Engineer: Which surface does this minibinder cover on its target, a nucleoside triphosphate pyrophosphatase from Actinomycetota?

The target sequence is: MKVVLASASPARLATLRAAGIEPEVIVSGVDESRVQSRDPANLAAALAQLKCRAVAVSRPDDLVVGCDSVLAFEGEILGKPASAAEAVSRWRRMRGRSGVLHSGHCVRLGTEELVDSASTVVHFADVTDAEIEAYVATGEPLLVAGAFTIDGLGGAFVRAIEGDHHTVVGISLPLLRDLVGDLGIVWTDLWNRRP

The starting binder, 79 residues long, is: SEEIKRLADEFFARFAGLIQEMGAVAADYVRRVREIEDNGGDDAEFDQAVADDKRQRKAVYQKMDQAIRDHAEAVRKAQ

The predicted pose of the binder on its target:
Amino acid sequence: MKVVLASASPARLATLRAAGIEPEVIVSGVDESRVQSRDPANLAAALAQLKCRAVAVSRPDDLVVGCDSVLAFEGEILGKPASAAEAVSRWRRMRGRSGVLHSGHCVRLGTEELVDSASTVVHFADVTDAEIEAYVATGEPLLVAGAFTIDGLGGAFVRAIEGDHHTVVGISLPLLRDLVGDLGIVWTDLWNRRP
Amino acid sequence: SEEIKRLADEFFARFAGLIQEMGAVAADYVRRVREIEDNGGDDAEFDQAVADDKRQRKAVYQKMDQAIRDHAEAVRKAQ
């Protein structure tokens, strides 16, 4: 049994590798615009399921993992910003305030499928306009849901979190462990120890 | 399989280059807006900078989409 990550996210791949899992990566070309929901946790879960199912049809003997993330901020669901101008505008709104990062997870092995979301409250620092401009100029905020990373340059701009920081990165290791455990998989058996 | 691993490595190498292109677009936008502000530019110059940023980002996004489709096709053929 192999672990297959159905995600284009370098951060999700790095997170699994740091946790001792060496997955195969297969990125689906699914049309994410087909999924709509006003509930951010359900949206993230449905998008994770869409990605997972698209890959799992060709991998019935492997553990397939799909993920998706959105930021809920003051009644809006925010993905990747559409432009540098939007990223600047978002940070001017977000600074000194809080949002909720939702990461959807779908695990599938053969015909068994489990879907859930993890959520973490994120408290943003009161960053200056100059800091926002410098951060956006790196391009990093354009690549991620919510326009920030906790594990990169944006880490200094997250004042605090309430919950699991892996959820903010884009894949919750504790939730993933629970889901694969419900499939009868022992987490430590997934560790890729070098001989 | 070894072929699936090779296809993933090729995808992430291509995607890393596109990530760098996105960073260049963002840096160009921020620099251009700063120059407009420093030179007392008008709303038309600012509107053009915003429009150019959106256009350039869309172009990089289309390349990212194509990279994803090329990878999906290559994996289908290998499986």
């Amino acid at each position: 049994m192999k672990v297959v990550l159905a995600s284009a996210s370098p951060a999700r791949l790095a997170t699994l590798r740091a946790a001792g899992i060496e997955p195969e990566v297969i990125v689906s070309g699914v049309d994410e615009s087909r999924v709509q929901s006003r509930d951010p946790a359900n949206l993230a879960a449905a998008l994770a399921q869409l990605k997972c199912r698209a890959v799992a049809v060709s991998r019935p003997d492997d553990l397939v993992v799909g993920c998706d993330s959105v930021l809920a901020f003051e009644g809006e669901i925010l993905g990747k910003p559409a432009s540098a101008a939007e990223a600047v505008s978002r940070w001017r709104r977000m600074r000194g305030r809080s949002g909720v990062l939702h990461s959807g997870h779908c695990v599938r092995l053969g015909t068994e499928e489990l879907v859930d979301s993890a959520s973490t409250v994120v408290h943003f620092a009161d960053v200056t306009d100059a800091e926002i401009e410098a951060y956006v100029a790196t391009g990093e905020p354009l690549l991620v849901a919510g326009a920030f990373t906790i594990d990169g340059l944006g880490g200094a701009f997250v004042r605090a979190i309430e919950g699991d920081h892996h959820t903010v990165v884009g894949i919750s290791l504790p939730l993933l462990r629970d889901l694969v455990g419900d499939l009868g998989i022992v987490w430590t058996d997934l560790w890729n120890r070098r001989p | 399989s070894e072929e699936i691993k090779r296809l993933a490595d090729e995808f992430f190498a291509r995607f890393a280059g596109l990530i760098q292109e996105m960073g260049a677009v963002a840096a160009d936008y921020v620099r251009r807006v700063r120059e407009i502000e420093d030179n007392g530019g008008d709303d038309a110059e600012f509107d053009q900078a915003v429009a150019d940023d959106k256009r350039q980002r869309k172009a990089v996004y289309q390349k990212m989409d194509q990279a994803i489709r090329d990878h999906a096709e290559a994996v289908r053929k290998a499986q």

Analyst: Its two helices span two patches. One is largely nonpolar, around target A8, P10, L13 and V25 to V27. The other combines target P81 to A85, where backbone groups offer hydrogen bonds, with the helix and loop from E133 to L143. All structures and changes in binding here are predictions, and none is a measurement.

Engineer: What does I19E do, in the binder's first helix?

Analyst: It is predicted to improve binding and becomes the current lead. Glutamate rests against target L143 as isoleucine did, while binder R57 loses its hydrogen bond to the backbone of target P81. These contacts don't explain the gain.

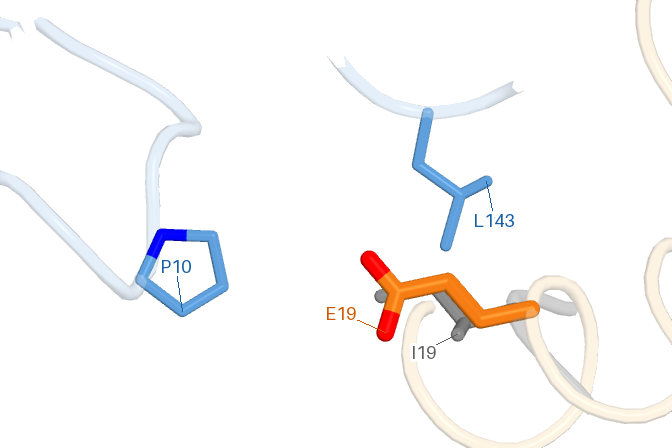
I19E near target P10 and L143, with the old side chain gray, the new one orange and target residues blue. These views use one predicted model apiece and draw its polar contacts as dashes; the text counts only contacts that most of the models share.

Engineer: And F12W, in the same helix?

Analyst: That mutation is expected to reduce affinity sharply. Phenylalanine sits against target P10, L13 and V25; tryptophan keeps those neighbors and adds A8 and S9. The larger ring may fit this nonpolar patch poorly despite touching more of it.

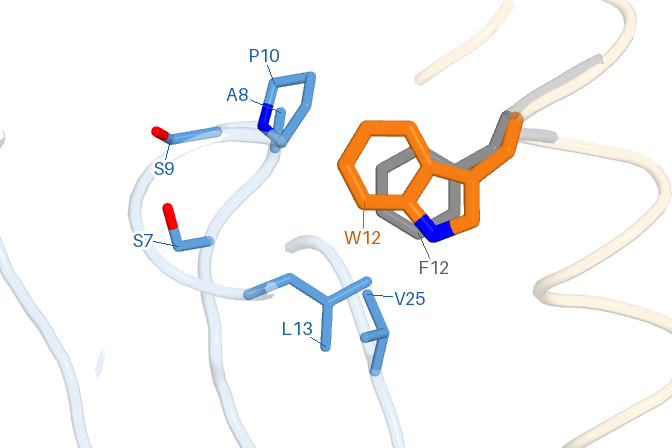
F12W beside target A8, S9, P10, L13 and V25.

Engineer: How does K54Y+H71F fare, in the second helix?

Analyst: It is expected to be a much weaker binder. In the current lead, K54 grazes target S83 and H71 lies against target V27. The variant has no reliable modelled placement, and this trial cannot separate the two mutations.

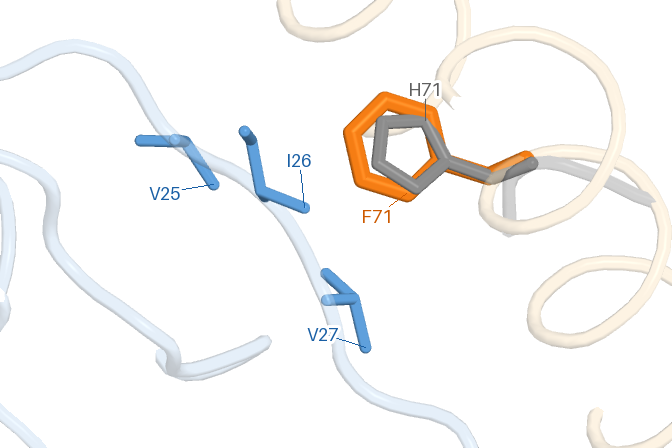
H71F overlaid on the earlier design's pose, near target V25, I26 and V27.

Engineer: What about Q79R, at the binder's C-terminus?

Analyst: It is predicted to impair binding severely. Glutamine hydrogen-bonds to target S58 and R59, whereas arginine only brushes R59. Losing those bonds and bringing like charges together probably outweighs the return of binder R57's bond to target P81.

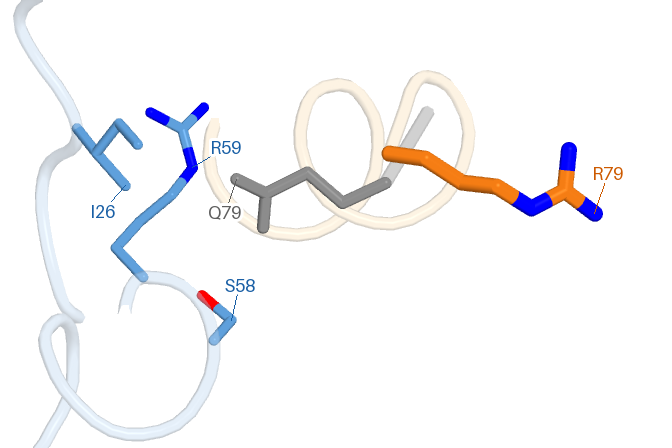
Q79R with target I26, S58 and R59.

Engineer: What happens with H71F alone?

Analyst: This too is predicted to impair binding greatly, so the penalty doesn't require K54Y. Histidine contacts target V27, but the phenylalanine variant cannot be placed with confidence, leaving it unclear why this lead tolerates the swap so badly.

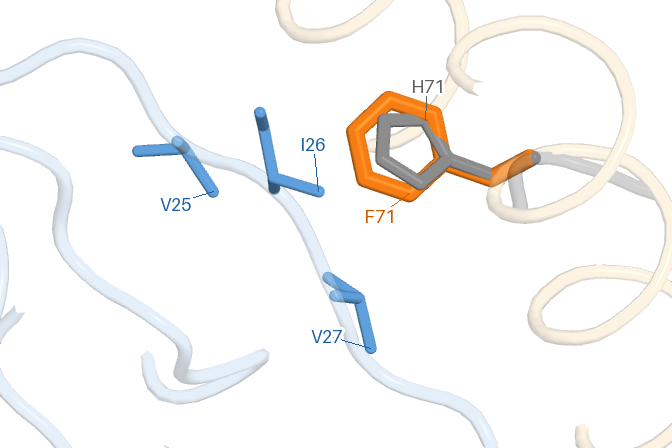
H71F superimposed on the earlier design's pose beside target V25, I26 and V27.

Engineer: And A27F, back in the first helix?

Analyst: It is expected to reduce affinity substantially. Both side chains touch target A137, and the variant adds a backbone-to-backbone hydrogen bond there. The contacts offer no explanation for the loss.

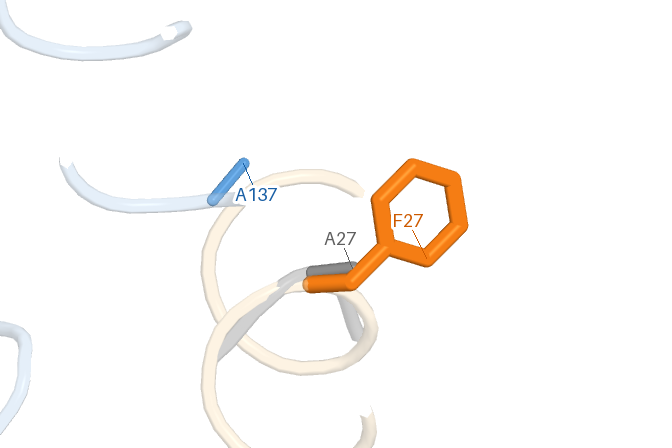
A27F next to target A137.

Engineer: What does S1N do at the binder's N-terminus?

Analyst: The variant is expected to be a weaker binder. Serine and asparagine both make a backbone hydrogen bond to target E24, so the cause is not evident. The current lead still carries only I19E.

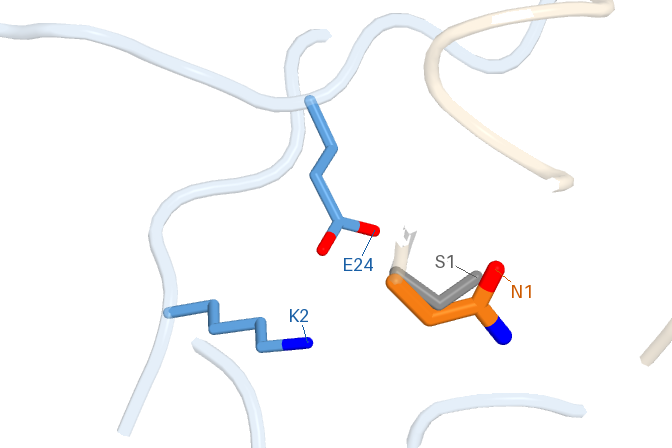
S1N near target K2 and E24.

Engineer: How about I68E, in the second helix?

Analyst: It is expected to enhance affinity greatly, and joins I19E in the current lead. Glutamate keeps isoleucine's contact with target V27, perhaps using its methylene groups while the carboxylate stays in water. Elsewhere, binder D53 gains contact with target S83, and binder R57 regains its bond to the backbone of target P81. Better seating across the interface may therefore contribute.

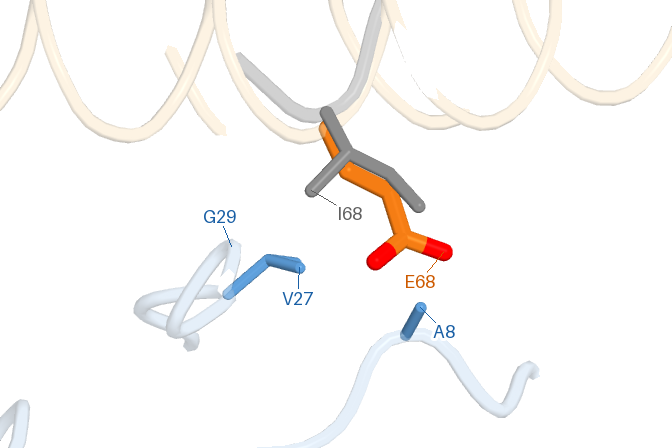
I68E with target A8, V27 and G29.

Engineer: What comes of Y29K+K54N, one mutation in each helix?

Analyst: The pair is predicted to impair binding heavily. In the current lead, Y29 lies against target A84 and A85, and K54 skims target S83. No dependable pose emerges for the variant. Losing the aromatic cover over those alanines is a plausible cause, but neither mutation is isolated.

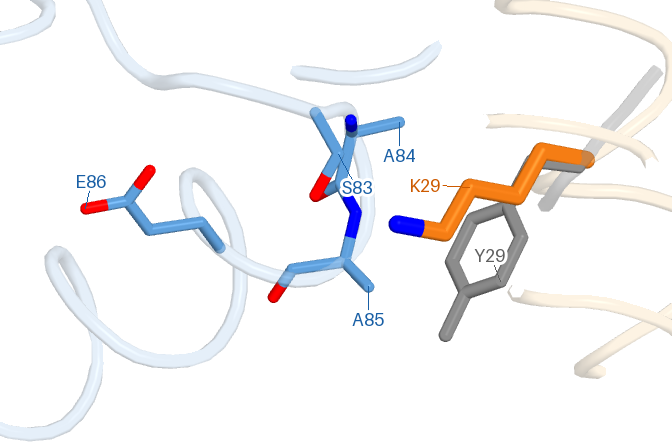
Y29K laid onto the earlier design's pose, by target S83, A84, A85 and E86.

Engineer: And S1K?

Analyst: Lysine there is expected to reduce affinity. The backbone hydrogen bond to target E24 gives way to a glancing contact with target K2. Since asparagine keeps that bond and also fares worse, serine's small size may matter too.

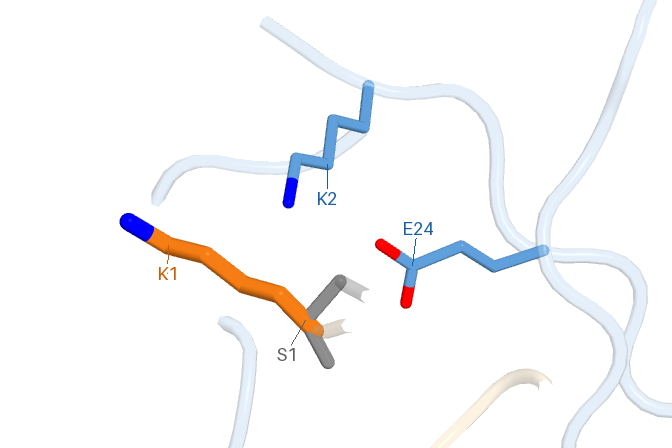
S1K beside target K2 and E24.

Engineer: What is the prediction for A26L+H71E?

Analyst: This is expected to be a far weaker binder. Binder A26 sits against target A137, and binder H71 against target I26 and V27. With the variant's placement uncertain, I can't assign the loss to leucine's bulk or glutamate's charge.

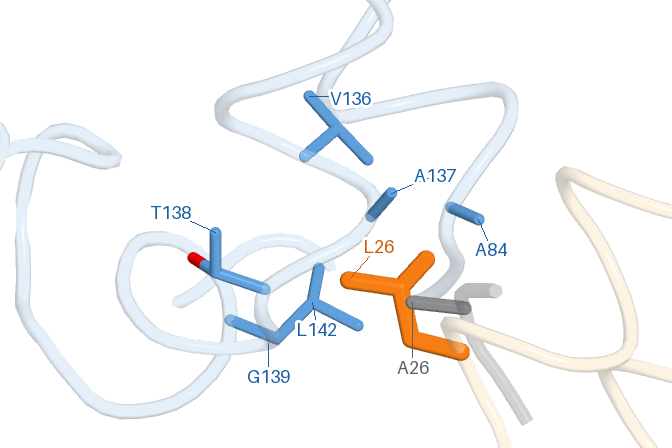
A26L among target A84, V136, A137 and L142.

Engineer: How does A27H+R57V compare?

Analyst: Together they are predicted to improve binding, and both enter the current lead. Histidine retains alanine's backbone hydrogen bond with target A137. In the second helix, valine keeps arginine's contacts with target A82 and S83 but gives up the bond to the P81 backbone, which binder Y61 now engages. A shorter side chain may let that tyrosine settle against the loop, though neither mutation can take the credit alone.

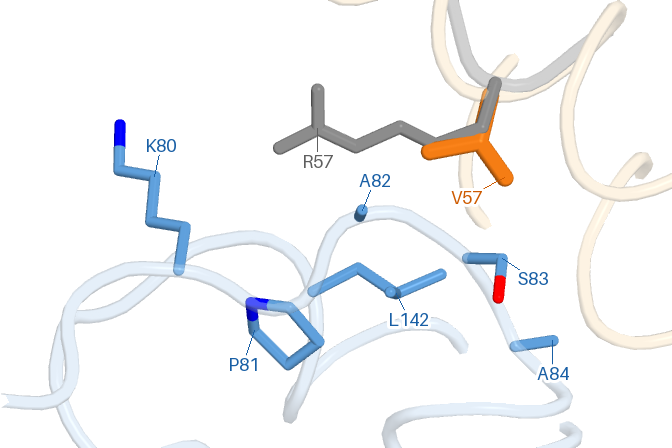
R57V by target K80 to A84 and L142.

Engineer: What about V75A, late in the second helix?

Analyst: Predicted binding is about the same, so the current lead stays. Valine rests on target I26, which alanine scarcely reaches, and binder Q79 loses its hydrogen bond to target S58. Neither contact appears essential here.

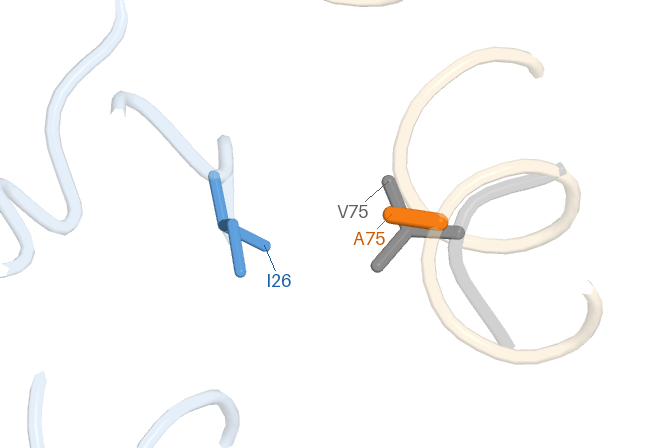
V75A next to target I26.

Engineer: And A26I, in the first helix?

Analyst: It is predicted to impair binding. Alanine touches target A137, while isoleucine also reaches A84, V136 and L142. However, binder H27 loses its backbone bond with target A137, and binder V30 loses contact with target E133. The branched side chain may prop the helix away from the surface.

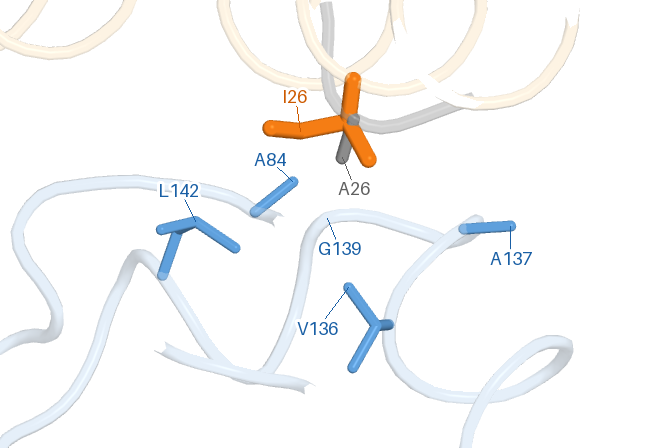
A26I among target A84, V136, A137 and L142.

Engineer: What does H71N do?

Analyst: Expected affinity is essentially unchanged, and the mutation is not kept. Asparagine still touches target V27 but lacks histidine's contact with target I26 and its hydrogen bond to the V27 backbone. Those interactions seem dispensable in this lead.

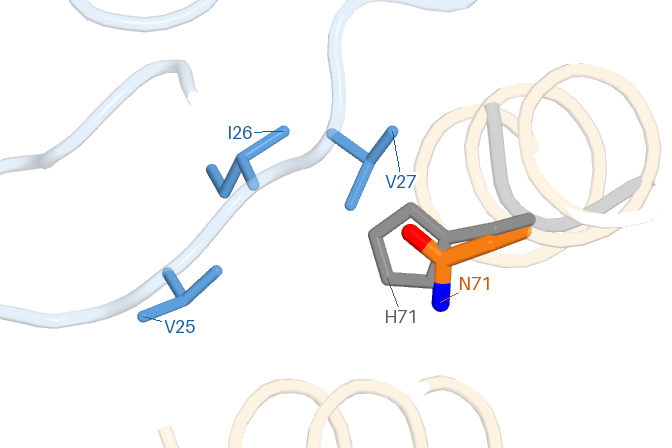
H71N with target V25, I26 and V27.

Engineer: And H71F on the current lead?

Analyst: Here it is predicted to leave binding much as it is, so histidine stays. Phenylalanine trades the I26 contact and backbone bond for packing against target V25 and V27. Binder F15 and A72 gain contacts with target P10 and V27 respectively, while binder F11 and E68 lose theirs with V27. The same mutation is very costly before I68E+A27H+R57V, which suggests that tolerance here depends on the rest of the interface.

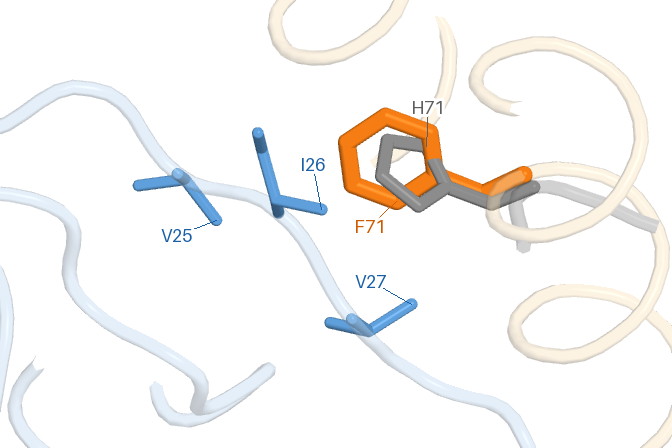
H71F beside target V25, I26 and V27.

Engineer: How does H27Y+V30M fare, both in the first helix?

Analyst: It is expected to be a comparable binder and is not carried forward. Tyrosine preserves the backbone bond with target A137. Methionine keeps valine's contacts with target E133 and A137 and extends to V88, with no evident net benefit for the pair.

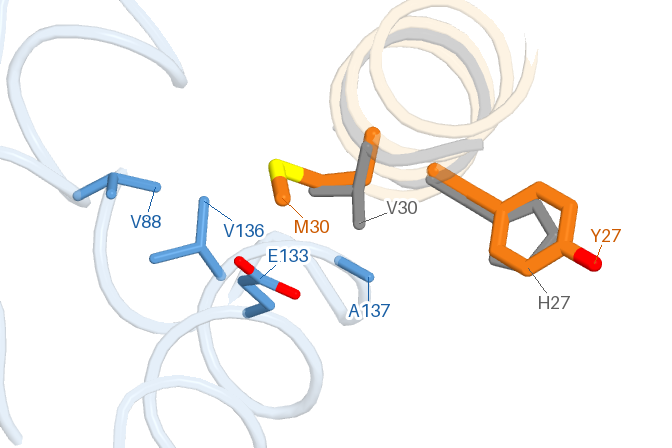
H27Y+V30M near target V88, E133, V136 and A137.

Engineer: What about D53M, in the second helix?

Analyst: That is expected to reduce affinity steeply. Both side chains touch target S83 and A84, but only aspartate hydrogen-bonds to the backbone of A84 and A85. Its carboxylate probably caps the exposed amide groups at the start of that target helix, a job that methionine does poorly. Binder V30 also loses contact with target E133.

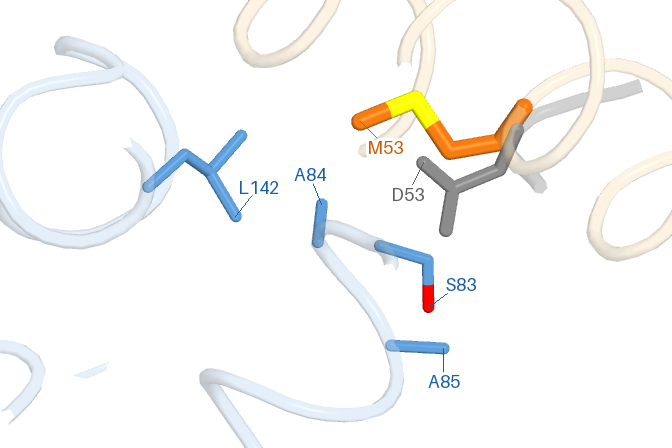
D53M with target S83, A84, A85 and L142.

Engineer: Which design comes out best overall?

Analyst: The one carrying I19E+A27H+R57V+I68E. It is expected to be a much stronger binder than the starting design, and its interface is modelled with confidence.

Its sequence is: SEEIKRLADEFFARFAGLEQEMGAVAHDYVRRVREIEDNGGDDAEFDQAVADDKRQVKAVYQKMDQAERDHAEAVRKAQ

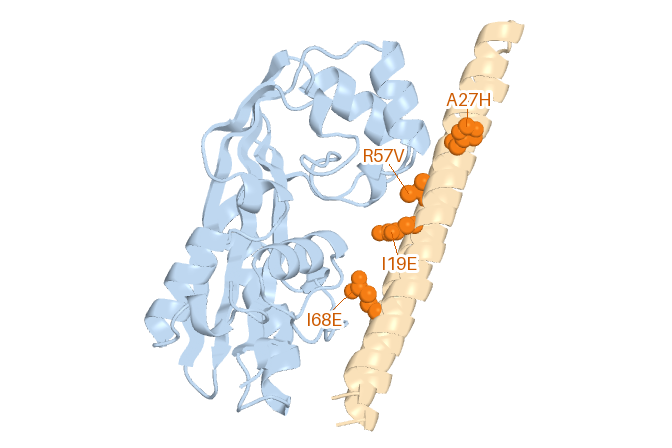
The final complex, with the target pale blue, the binder pale orange and side chains that differ from the start as orange spheres.

Engineer: So what does this target want from a binder?

Analyst: On the nonpolar patch, the predictions favor binder F12 against target P10, L13 and V25, and glutamate over isoleucine at binder position 68, beside target V27. At the binder's ends they favor S1 by target E24 and a neutral hydrogen-bonding Q79 by target R59.

On the other patch, they favor binder D53 bonding to the backbone of target A84 and A85, a small A26 against target A137, and E19 by target L143. Binder H27 and V57 are favored as a pair, with Y61 bonding to the target's loop backbone. The aromatic binder Y29 looks worth keeping, though the evidence comes from a double mutation. Binder positions 71 and 75 tolerate the substitutions tried in the final design, but 71 is sensitive in an earlier one.

The predictions argue against tryptophan at binder position 12, added bulk at 26, phenylalanine at 27, methionine at 53, arginine at 79, and asparagine or lysine at 1. Reaching more target residues does not by itself improve predicted binding.